The target is an ankyrin repeat domain-containing protein from Bdellovibrionales.

Target sequence: MLKGFNSDVEFDGRTYHVQTEDWGQRNPFLVSRVFLHGAVLRTLKTSYTDVLPEALAKDKQALHLAMELQHQKILDLLLSGKLVN

Starting nanobody, numbered sequentially along the chain: EVQLVESGGGLVQPGGSLRLSCAASGSISSFFLLAWYRQAPGKGRELVAGILRNGRTYYADSVKGRFTISRDNAKNTLYLQMNSLRPEDTAVYYCAFSGPFSLEGSSNRYWGQGTLVTVSS

In silico complex, binder last:
């Protein structure tokens, strides 16, 4: 399992927490959750092979980059108001 | 949405070289994986080479040392330099660009139409 990402984001007077985790090769998903005041608002679950070809699905650096970009994209969608509205 | 158009395929003798291009209709810098795939007759599509957003490259074992993937973000173009070509490299070559995930109703991967490479004496 790879080290995940955690961020706090301010939007429209509210503080959101975004967590992105790697569930590991036995459960091959990159999972992001968006929290507001401790409640989960959204869960976004991406399989390794949806984001990477099979040949790269075990490459730790490729997976970590995919996880980082998924996390950053979710932050961008929150800041633009497109994720929770 | 991005449109991808491959070019540079053709007929070449064994030991020859070709350079494939994949021209994109929009920015390529936002994708996390830019890749070349190939599909030989009667076979599945296989990854040949990839370049990650951070510049790291991947090559299939069958092409290491012979093929070089590169990109030009200013021209929105992905390249594959193919040297020391062999008959087993004969295939339709496709470029593909991948994002980190898809939202409902959108794709996280875009494909070109393909360009044929034939290696024969």

All structures and binding outcomes described here are computed predictions, not measurements.

The first mutant carries G99N, in the binder's CDR3, where glycine has no steady contact with the target. Predicted affinity is essentially unchanged. The asparagine only grazes the target's D50, V51 and K73, while the neighbouring binder residue P100 settles against V51. Such glancing contacts probably add little, and the starting design remains the parent sequence.

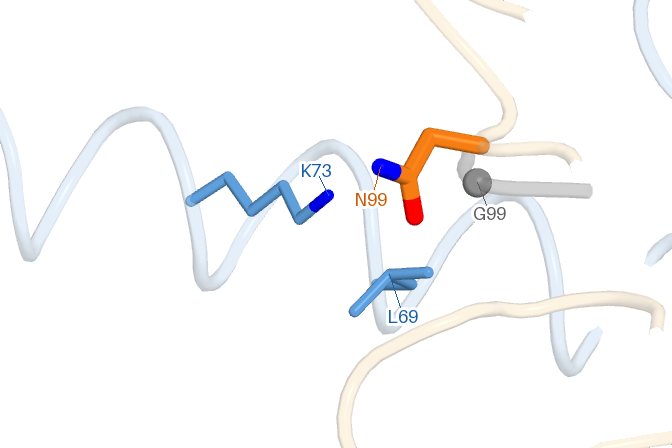
G99N near the target's L69 and K73, with the old side chain in gray, the new one in orange and target residues in blue. Dashes in these pictures mark polar contacts in a single prediction; the description keeps to bonds found in a majority of the models.

R56L replaces a CDR2 arginine that forms a salt bridge with the target's D59 and both hydrogen-bonds to and rests against its Q61. The mutant is about as good a predicted binder as the parent sequence, which stays. Leucine only brushes the target's D59 and A62. Elsewhere, binder N54 gains contact with target L65, and binder L47 loses target L56. The salt bridge seems dispensable in this setting, perhaps because water competes for exposed charges.

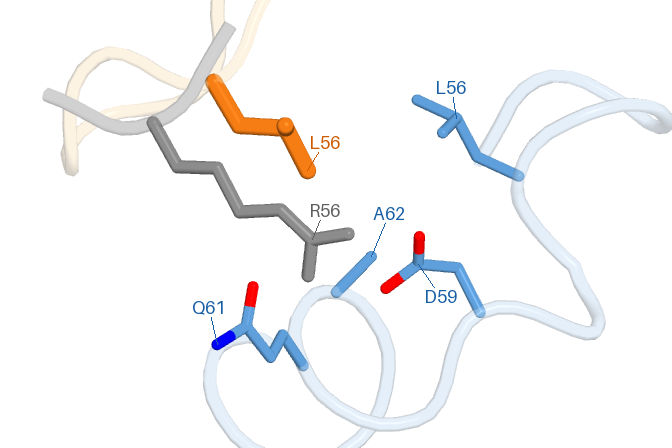
R56L with the target's L56, D59, Q61 and A62.

The next mutant pairs L52F in CDR2 with N108L in CDR3. The binder's L52 lies against the target's A62 and L65, and its N108 scarcely reaches target D50. Predicted affinity rises, and the pair becomes part of the parent sequence. F52 keeps the old contacts and adds the target's own L52, while L108 leans on D50. Binder N54 also meets L65, and binder R109 hydrogen-bonds to the backbone of target L52. Burying more nonpolar surface is a plausible explanation, though the credit cannot be divided between the edits.

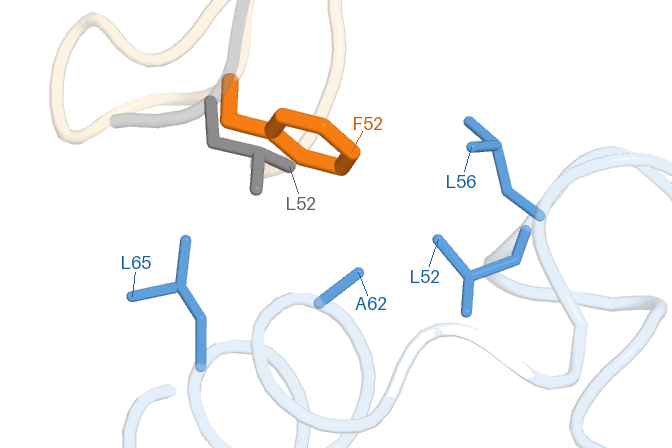
L52F with the target's L52, L56, A62 and L65.

F32W in CDR1 is combined with Y58M in CDR2. The binder's F32 sits in a hydrophobic patch made of the target's V51, L52, L65, A66 and L69, and Y58 covers target L56. The mutant is a far poorer predicted binder and is dropped. No reliable bound arrangement emerges, so there are no new contacts to read. Tryptophan may crowd the patch, or methionine may be a poor substitute for a flat ring, or both.

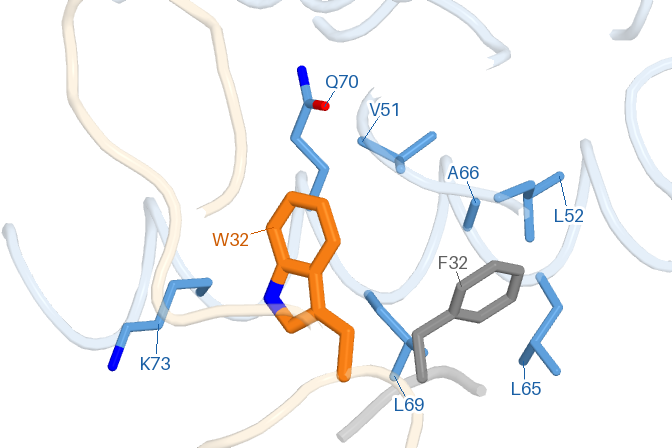
F32W with the target's V51, L52, L65, A66, L69, Q70 and K73.

F101M and L108T both alter CDR3. The binder's F101 lies among the target's L44, Q70, K73, I74 and L77, and L108 rests on D50. Together the edits are predicted to diminish binding greatly, and neither is kept. The modelled complex is too uncertain to interpret. Trading a rigid ring for a flexible chain while shortening a leucine could loosen the loop at both places, but that is conjecture.

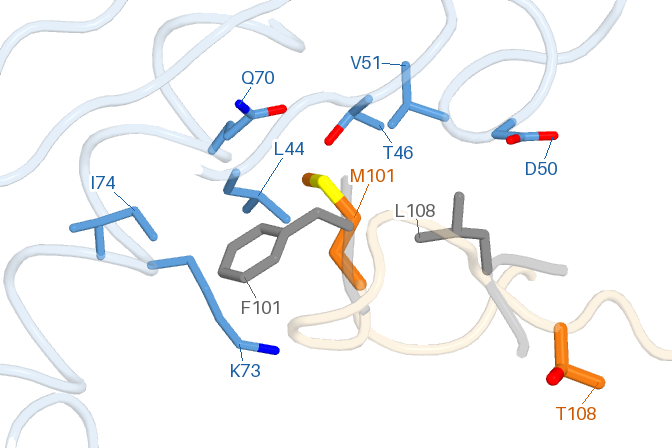
F101M and L108T with the target's L44, T46, D50, V51, Q70, K73 and I74.

Also in CDR3, S98W replaces a serine that just grazes the target's V51, and L103I replaces a leucine touching its L44, L77 and L83. Predicted affinity holds roughly steady, so the parent sequence stands. W98 spreads over the target's V51, L52 and P53, and I103 exchanges L44 for I74. Binder F101 shifts from L44 to V51, while binder F52 loses target L52 and binder P100 loses L69. The gains and losses may simply cancel.

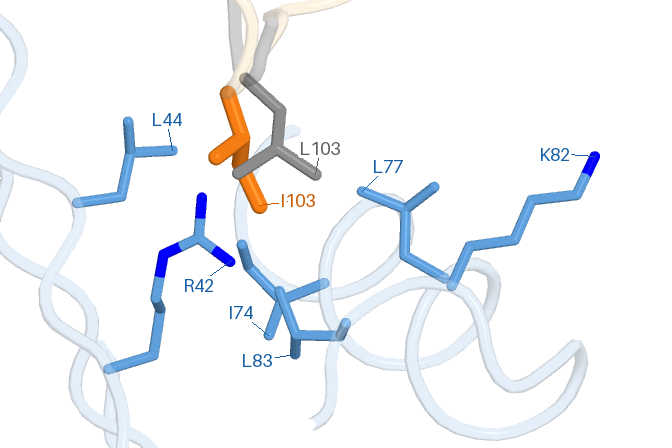
L103I with the target's R42, L44, I74, L77, K82 and L83.

R53I changes a CDR2 arginine that leans on the target's L69. This mutant is a better predicted binder and becomes the parent sequence. The isoleucine lies against target L65, on the same helix. Arginine had no steady charged partner on the target here, so a compact, branched hydrocarbon probably suits these leucines better than a long side chain whose tip needs water.

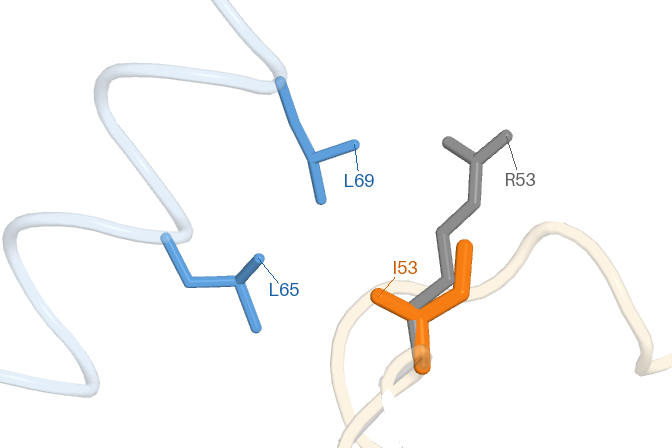
R53I with the target's L65 and L69.

S98T adds a methyl group to the CDR3 serine that is in faint contact with the target's V51. The edit is predicted to boost binding and is carried forward. Threonine now sits properly against V51, although binder R109 loses a hydrogen bond to the backbone of target T49. The methyl likely fills a small gap. Tryptophan reached V51 too, with no net predicted gain alongside L103I, so fit may matter more than size.

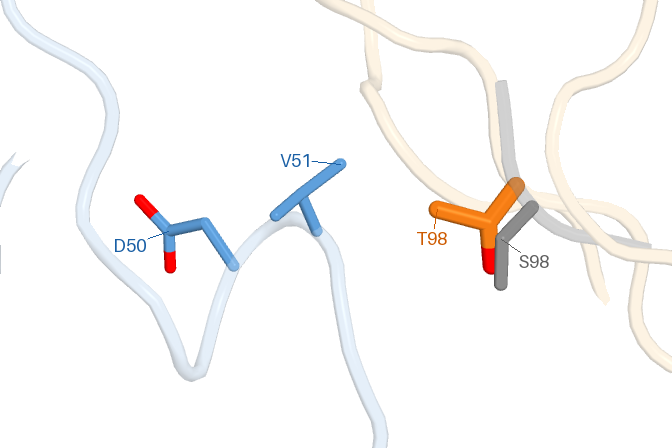
S98T with the target's D50 and V51.

F101I removes the CDR3 ring that, in the current parent sequence, touches the target's Q70, K73 and I74. Predicted affinity hardly moves, and phenylalanine is retained. Isoleucine keeps Q70 and K73 but no longer reaches I74. Both of those polar target residues have stretches of hydrocarbon in their side chains, and covering these apparently does not require an aromatic ring.

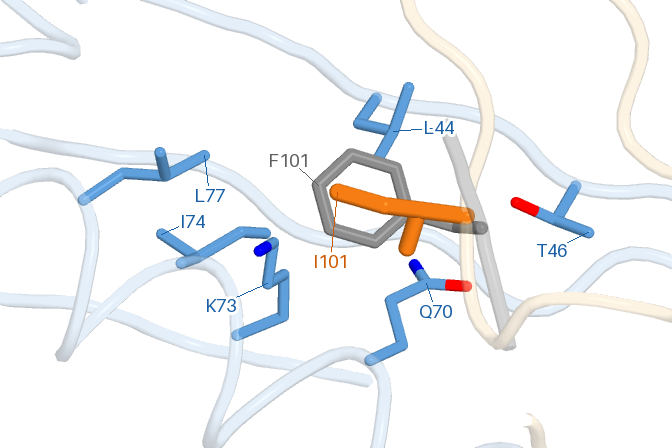
F101I with the target's L44, T46, Q70, K73, I74 and L77.

F32S and F101W change two of the binder's phenylalanines at once. F32 occupies the patch of target V51, L52, L65, A66 and L69, while F101 meets Q70, K73 and I74. Predicted affinity falls sharply, and the mutant is discarded. S32 keeps only a faint touch on L69. W101 gives up K73 but reaches L44 and T46, hydrogen-bonding to the latter, and binder R56 bonds to Q61. Binder F52 and P100 lose target L52 and L69, respectively. Emptying the hydrophobic patch is the likeliest cost, though the tryptophan may contribute.

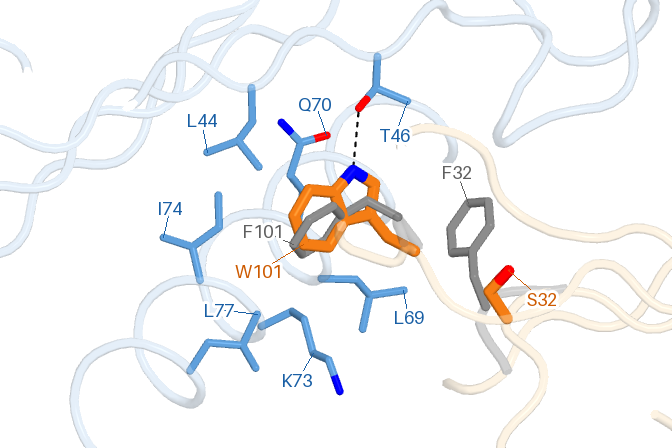
F101W and F32S with the target's L44, T46, L69, Q70, K73, I74 and L77.

F32G strips the side chain from that same CDR1 position, and R109S replaces a CDR3 arginine that hydrogen-bonds to the backbone of the target's D50. The result is a much poorer predicted binder, and the parent sequence stays. The prediction settles on no dependable complex. Glycine cannot cover the patch and serine is probably too short to make arginine's bond, but their effects cannot be separated.

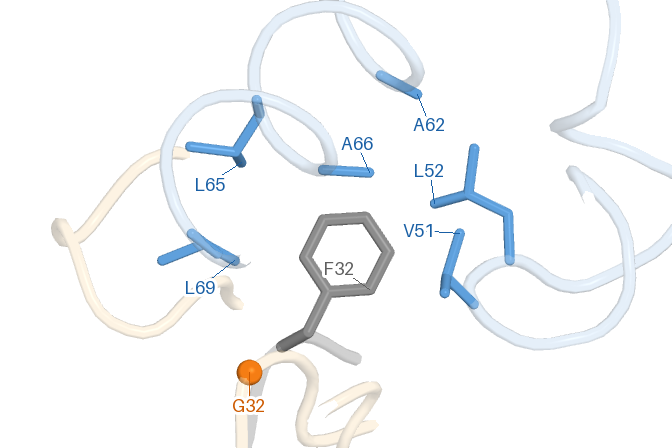
F32G with the target's V51, L52, A62, L65, A66 and L69.

F32L, made alone, swaps out the ring lying on the target's V51, L52, L65, A66 and L69. Predicted binding is much the same, and the edit is not adopted. Leucine holds all these partners except target L52, and binder F101 picks up L77. The patch seems to need enough hydrophobic bulk more than it needs an aromatic ring.

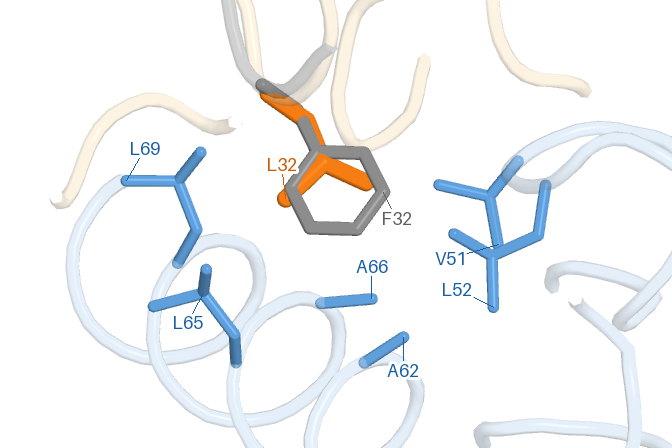
F32L with the target's V51, L52, A62, L65, A66 and L69.

F32W is now tried by itself, enlarging the binder's ring in the same patch. Predicted affinity falls, so F32 stays. Tryptophan keeps every contact of the phenylalanine, adds the target's A62 and hydrogen-bonds to the backbone of V51. These contacts do not explain the loss, although the larger ring may fit only with strain. Touching more of the target does not guarantee a better design.

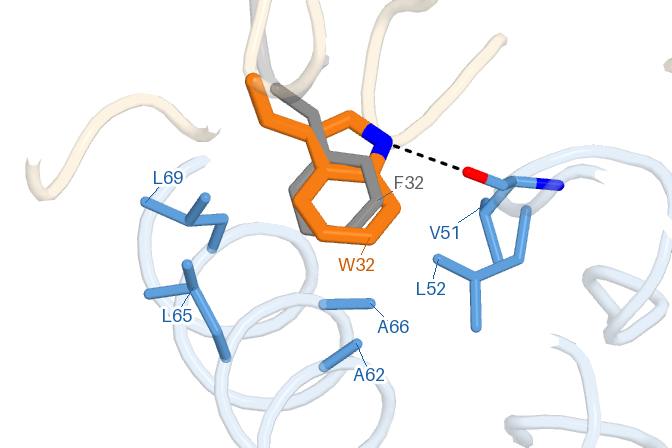
F32W with the target's V51, L52, A62, L65, A66 and L69.

F32V comes with I53M. Here the binder's F32 and I53 share the target's L65 and L69, with F32 also covering V51, L52 and A66. The pair is predicted to diminish binding severely and is set aside. Valine loses the target's L52 and L65, and methionine keeps only L69. New contacts from binder R56 to Q61, P100 to Q70 and F101 to L77 evidently do not compensate. Both positions let go of L65, which suggests that the patch is underfilled.

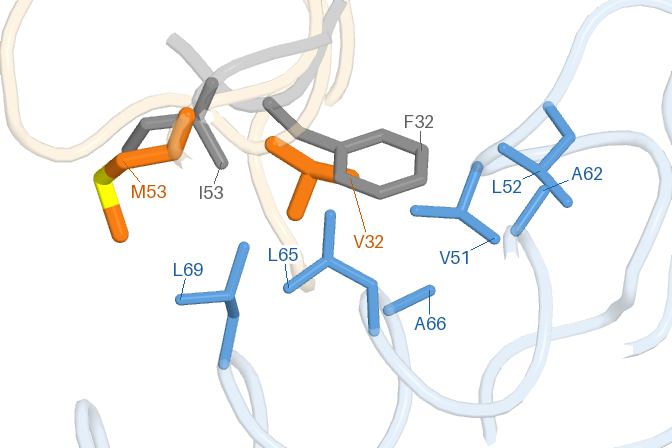
F32V and I53M with the target's V51, L52, A62, L65, A66 and L69.

I53L alters the CDR2 isoleucine on the target's L65 and L69, and L103W alters the CDR3 leucine on its L44 and L77. Predicted affinity falls steeply, leaving the parent sequence in place. L53 only skims L69, which binder P100 also loses. W103 reaches widely, across the target's R42, T43, L44, I74, L77 and L83. The large ring may push CDR3 out of position, or leucine's different branching may spoil the fit at position 53. Either edit could be responsible.

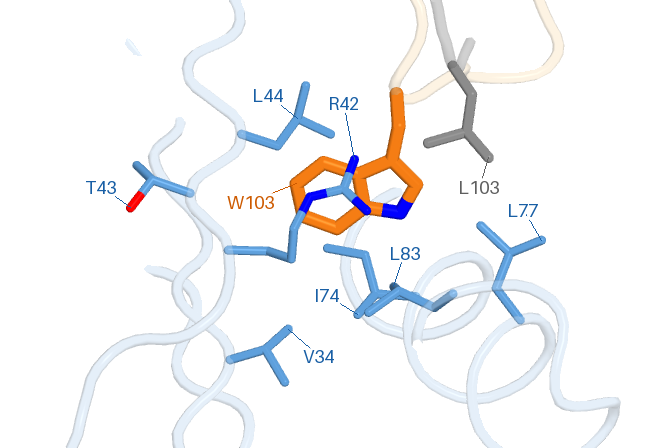
L103W with the target's V34, R42, T43, L44, I74, L77 and L83.

F101L and L103I change neighbouring CDR3 side chains, the first touching the target's Q70, K73 and I74 and the second its L44 and L77. The mutant is neither a better nor a poorer predicted binder, and is not kept. L101 preserves the ring's contacts and takes over L44, I103 keeps L77, and binder P100 gains K73. Medium-sized hydrophobic residues seem able to share this surface in several ways.

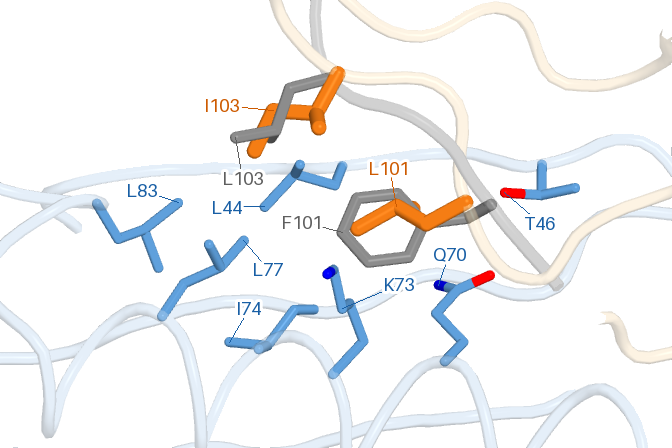
F101L and L103I with the target's L44, T46, Q70, K73, I74, L77 and L83.

R56H replaces the CDR2 arginine salt-bridged to the target's D59. This single edit is predicted to diminish binding greatly, so arginine remains. Histidine makes only slight contact with target Q61, while binder I53 loses L65 and P100 loses L69. The missing salt bridge is unlikely to be the whole reason, since leucine was tolerated here in the starting design. Histidine may also disturb how the binder sits on the hydrophobic helix.

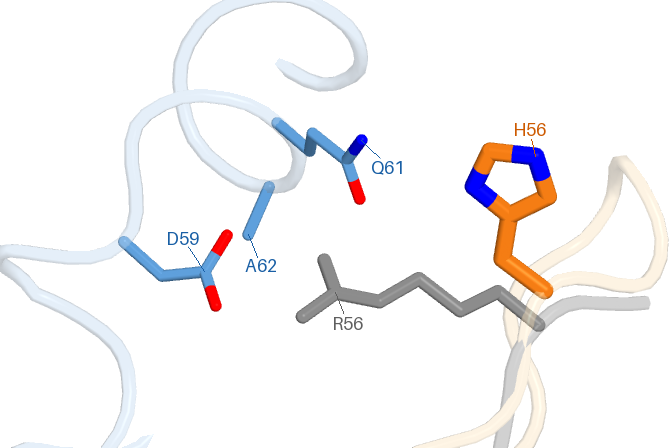
R56H with the target's D59, Q61 and A62.

R56Q and F101M replace the binder's arginine paired with target D59 and its ring on Q70, K73 and I74. Predicted affinity falls, and neither edit is carried forward. Glutamine hydrogen-bonds to the target's Q61 instead, and methionine keeps the ring's partners while adding L44. A neutral bond may be worth less than the salt bridge in this parent sequence, or methionine's flexibility may carry a cost. The pairing leaves this open.

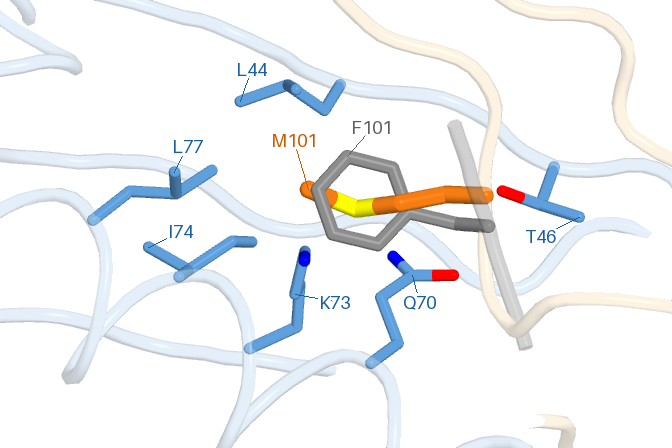
F101M with the target's L44, T46, Q70, K73, I74 and L77.

G99L puts a side chain on the CDR3 glycine, which only grazes the target's V51. The mutant is a better predicted binder and becomes the parent sequence. Leucine also just grazes V51, and binder F52 loses target L65, so the contacts do not account for the gain. Leucine may support the loop through nonpolar packing within the binder, which the polar asparagine tried earlier would do less well.

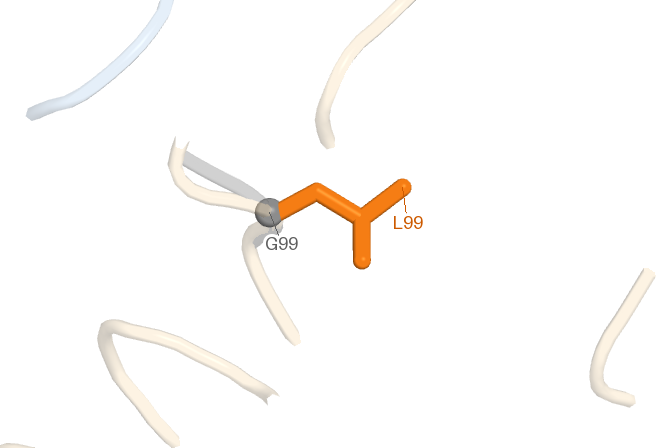
G99L, with no target residue close enough to be drawn.

This mutant is the best design overall. It carries L52F, R53I, S98T, G99L and N108L, has a confidently modelled interface, and is a far better predicted binder than the starting nanobody.

Final sequence: EVQLVESGGGLVQPGGSLRLSCAASGSISSFFLLAWYRQAPGKGRELVAGIFINGRTYYADSVKGRFTISRDNAKNTLYLQMNSLRPEDTAVYYCAFTLPFSLEGSSLRYWGQGTLVTVSS

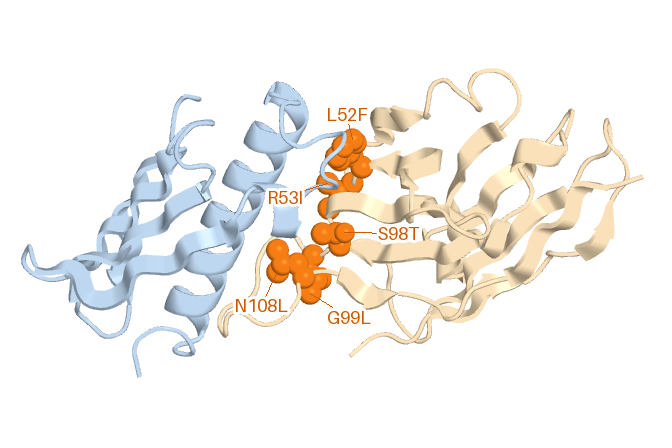
The whole final complex, with the target in pale blue, the binder in pale orange and the side chains that differ from the start as orange spheres.

The predictions favor a binder that covers the target's hydrophobic patch of V51, L52, L65, A66 and L69 with well-fitted nonpolar side chains. Binder position 32 is central and takes phenylalanine or leucine. Around it, the favored residues are isoleucine at 53, threonine at 98 and leucine at 99, with F52 and L108 favored as a pair. The binder's L33, Y37, L47 and Y58 cover the target's P53 and L56, though none was tested alone.

On the surface running from the target's L44 to its Q70, K73, I74 and L77, the predictions accept phenylalanine, leucine or isoleucine at binder position 101, and leucine or isoleucine at 103. The binder's R56, paired with target D59, and R109, bonded to the backbone of target D50, are safest kept.

The clearest things to avoid are tryptophan at binder position 32 and histidine at 56, each predicted to diminish binding on its own. Small residues at 32, methionine at 101 and tryptophan at 101 or 103 also appear only in poorer predicted binders, though always with a second edit. Throughout, the predictions favor a close hydrophobic fit over extra bulk.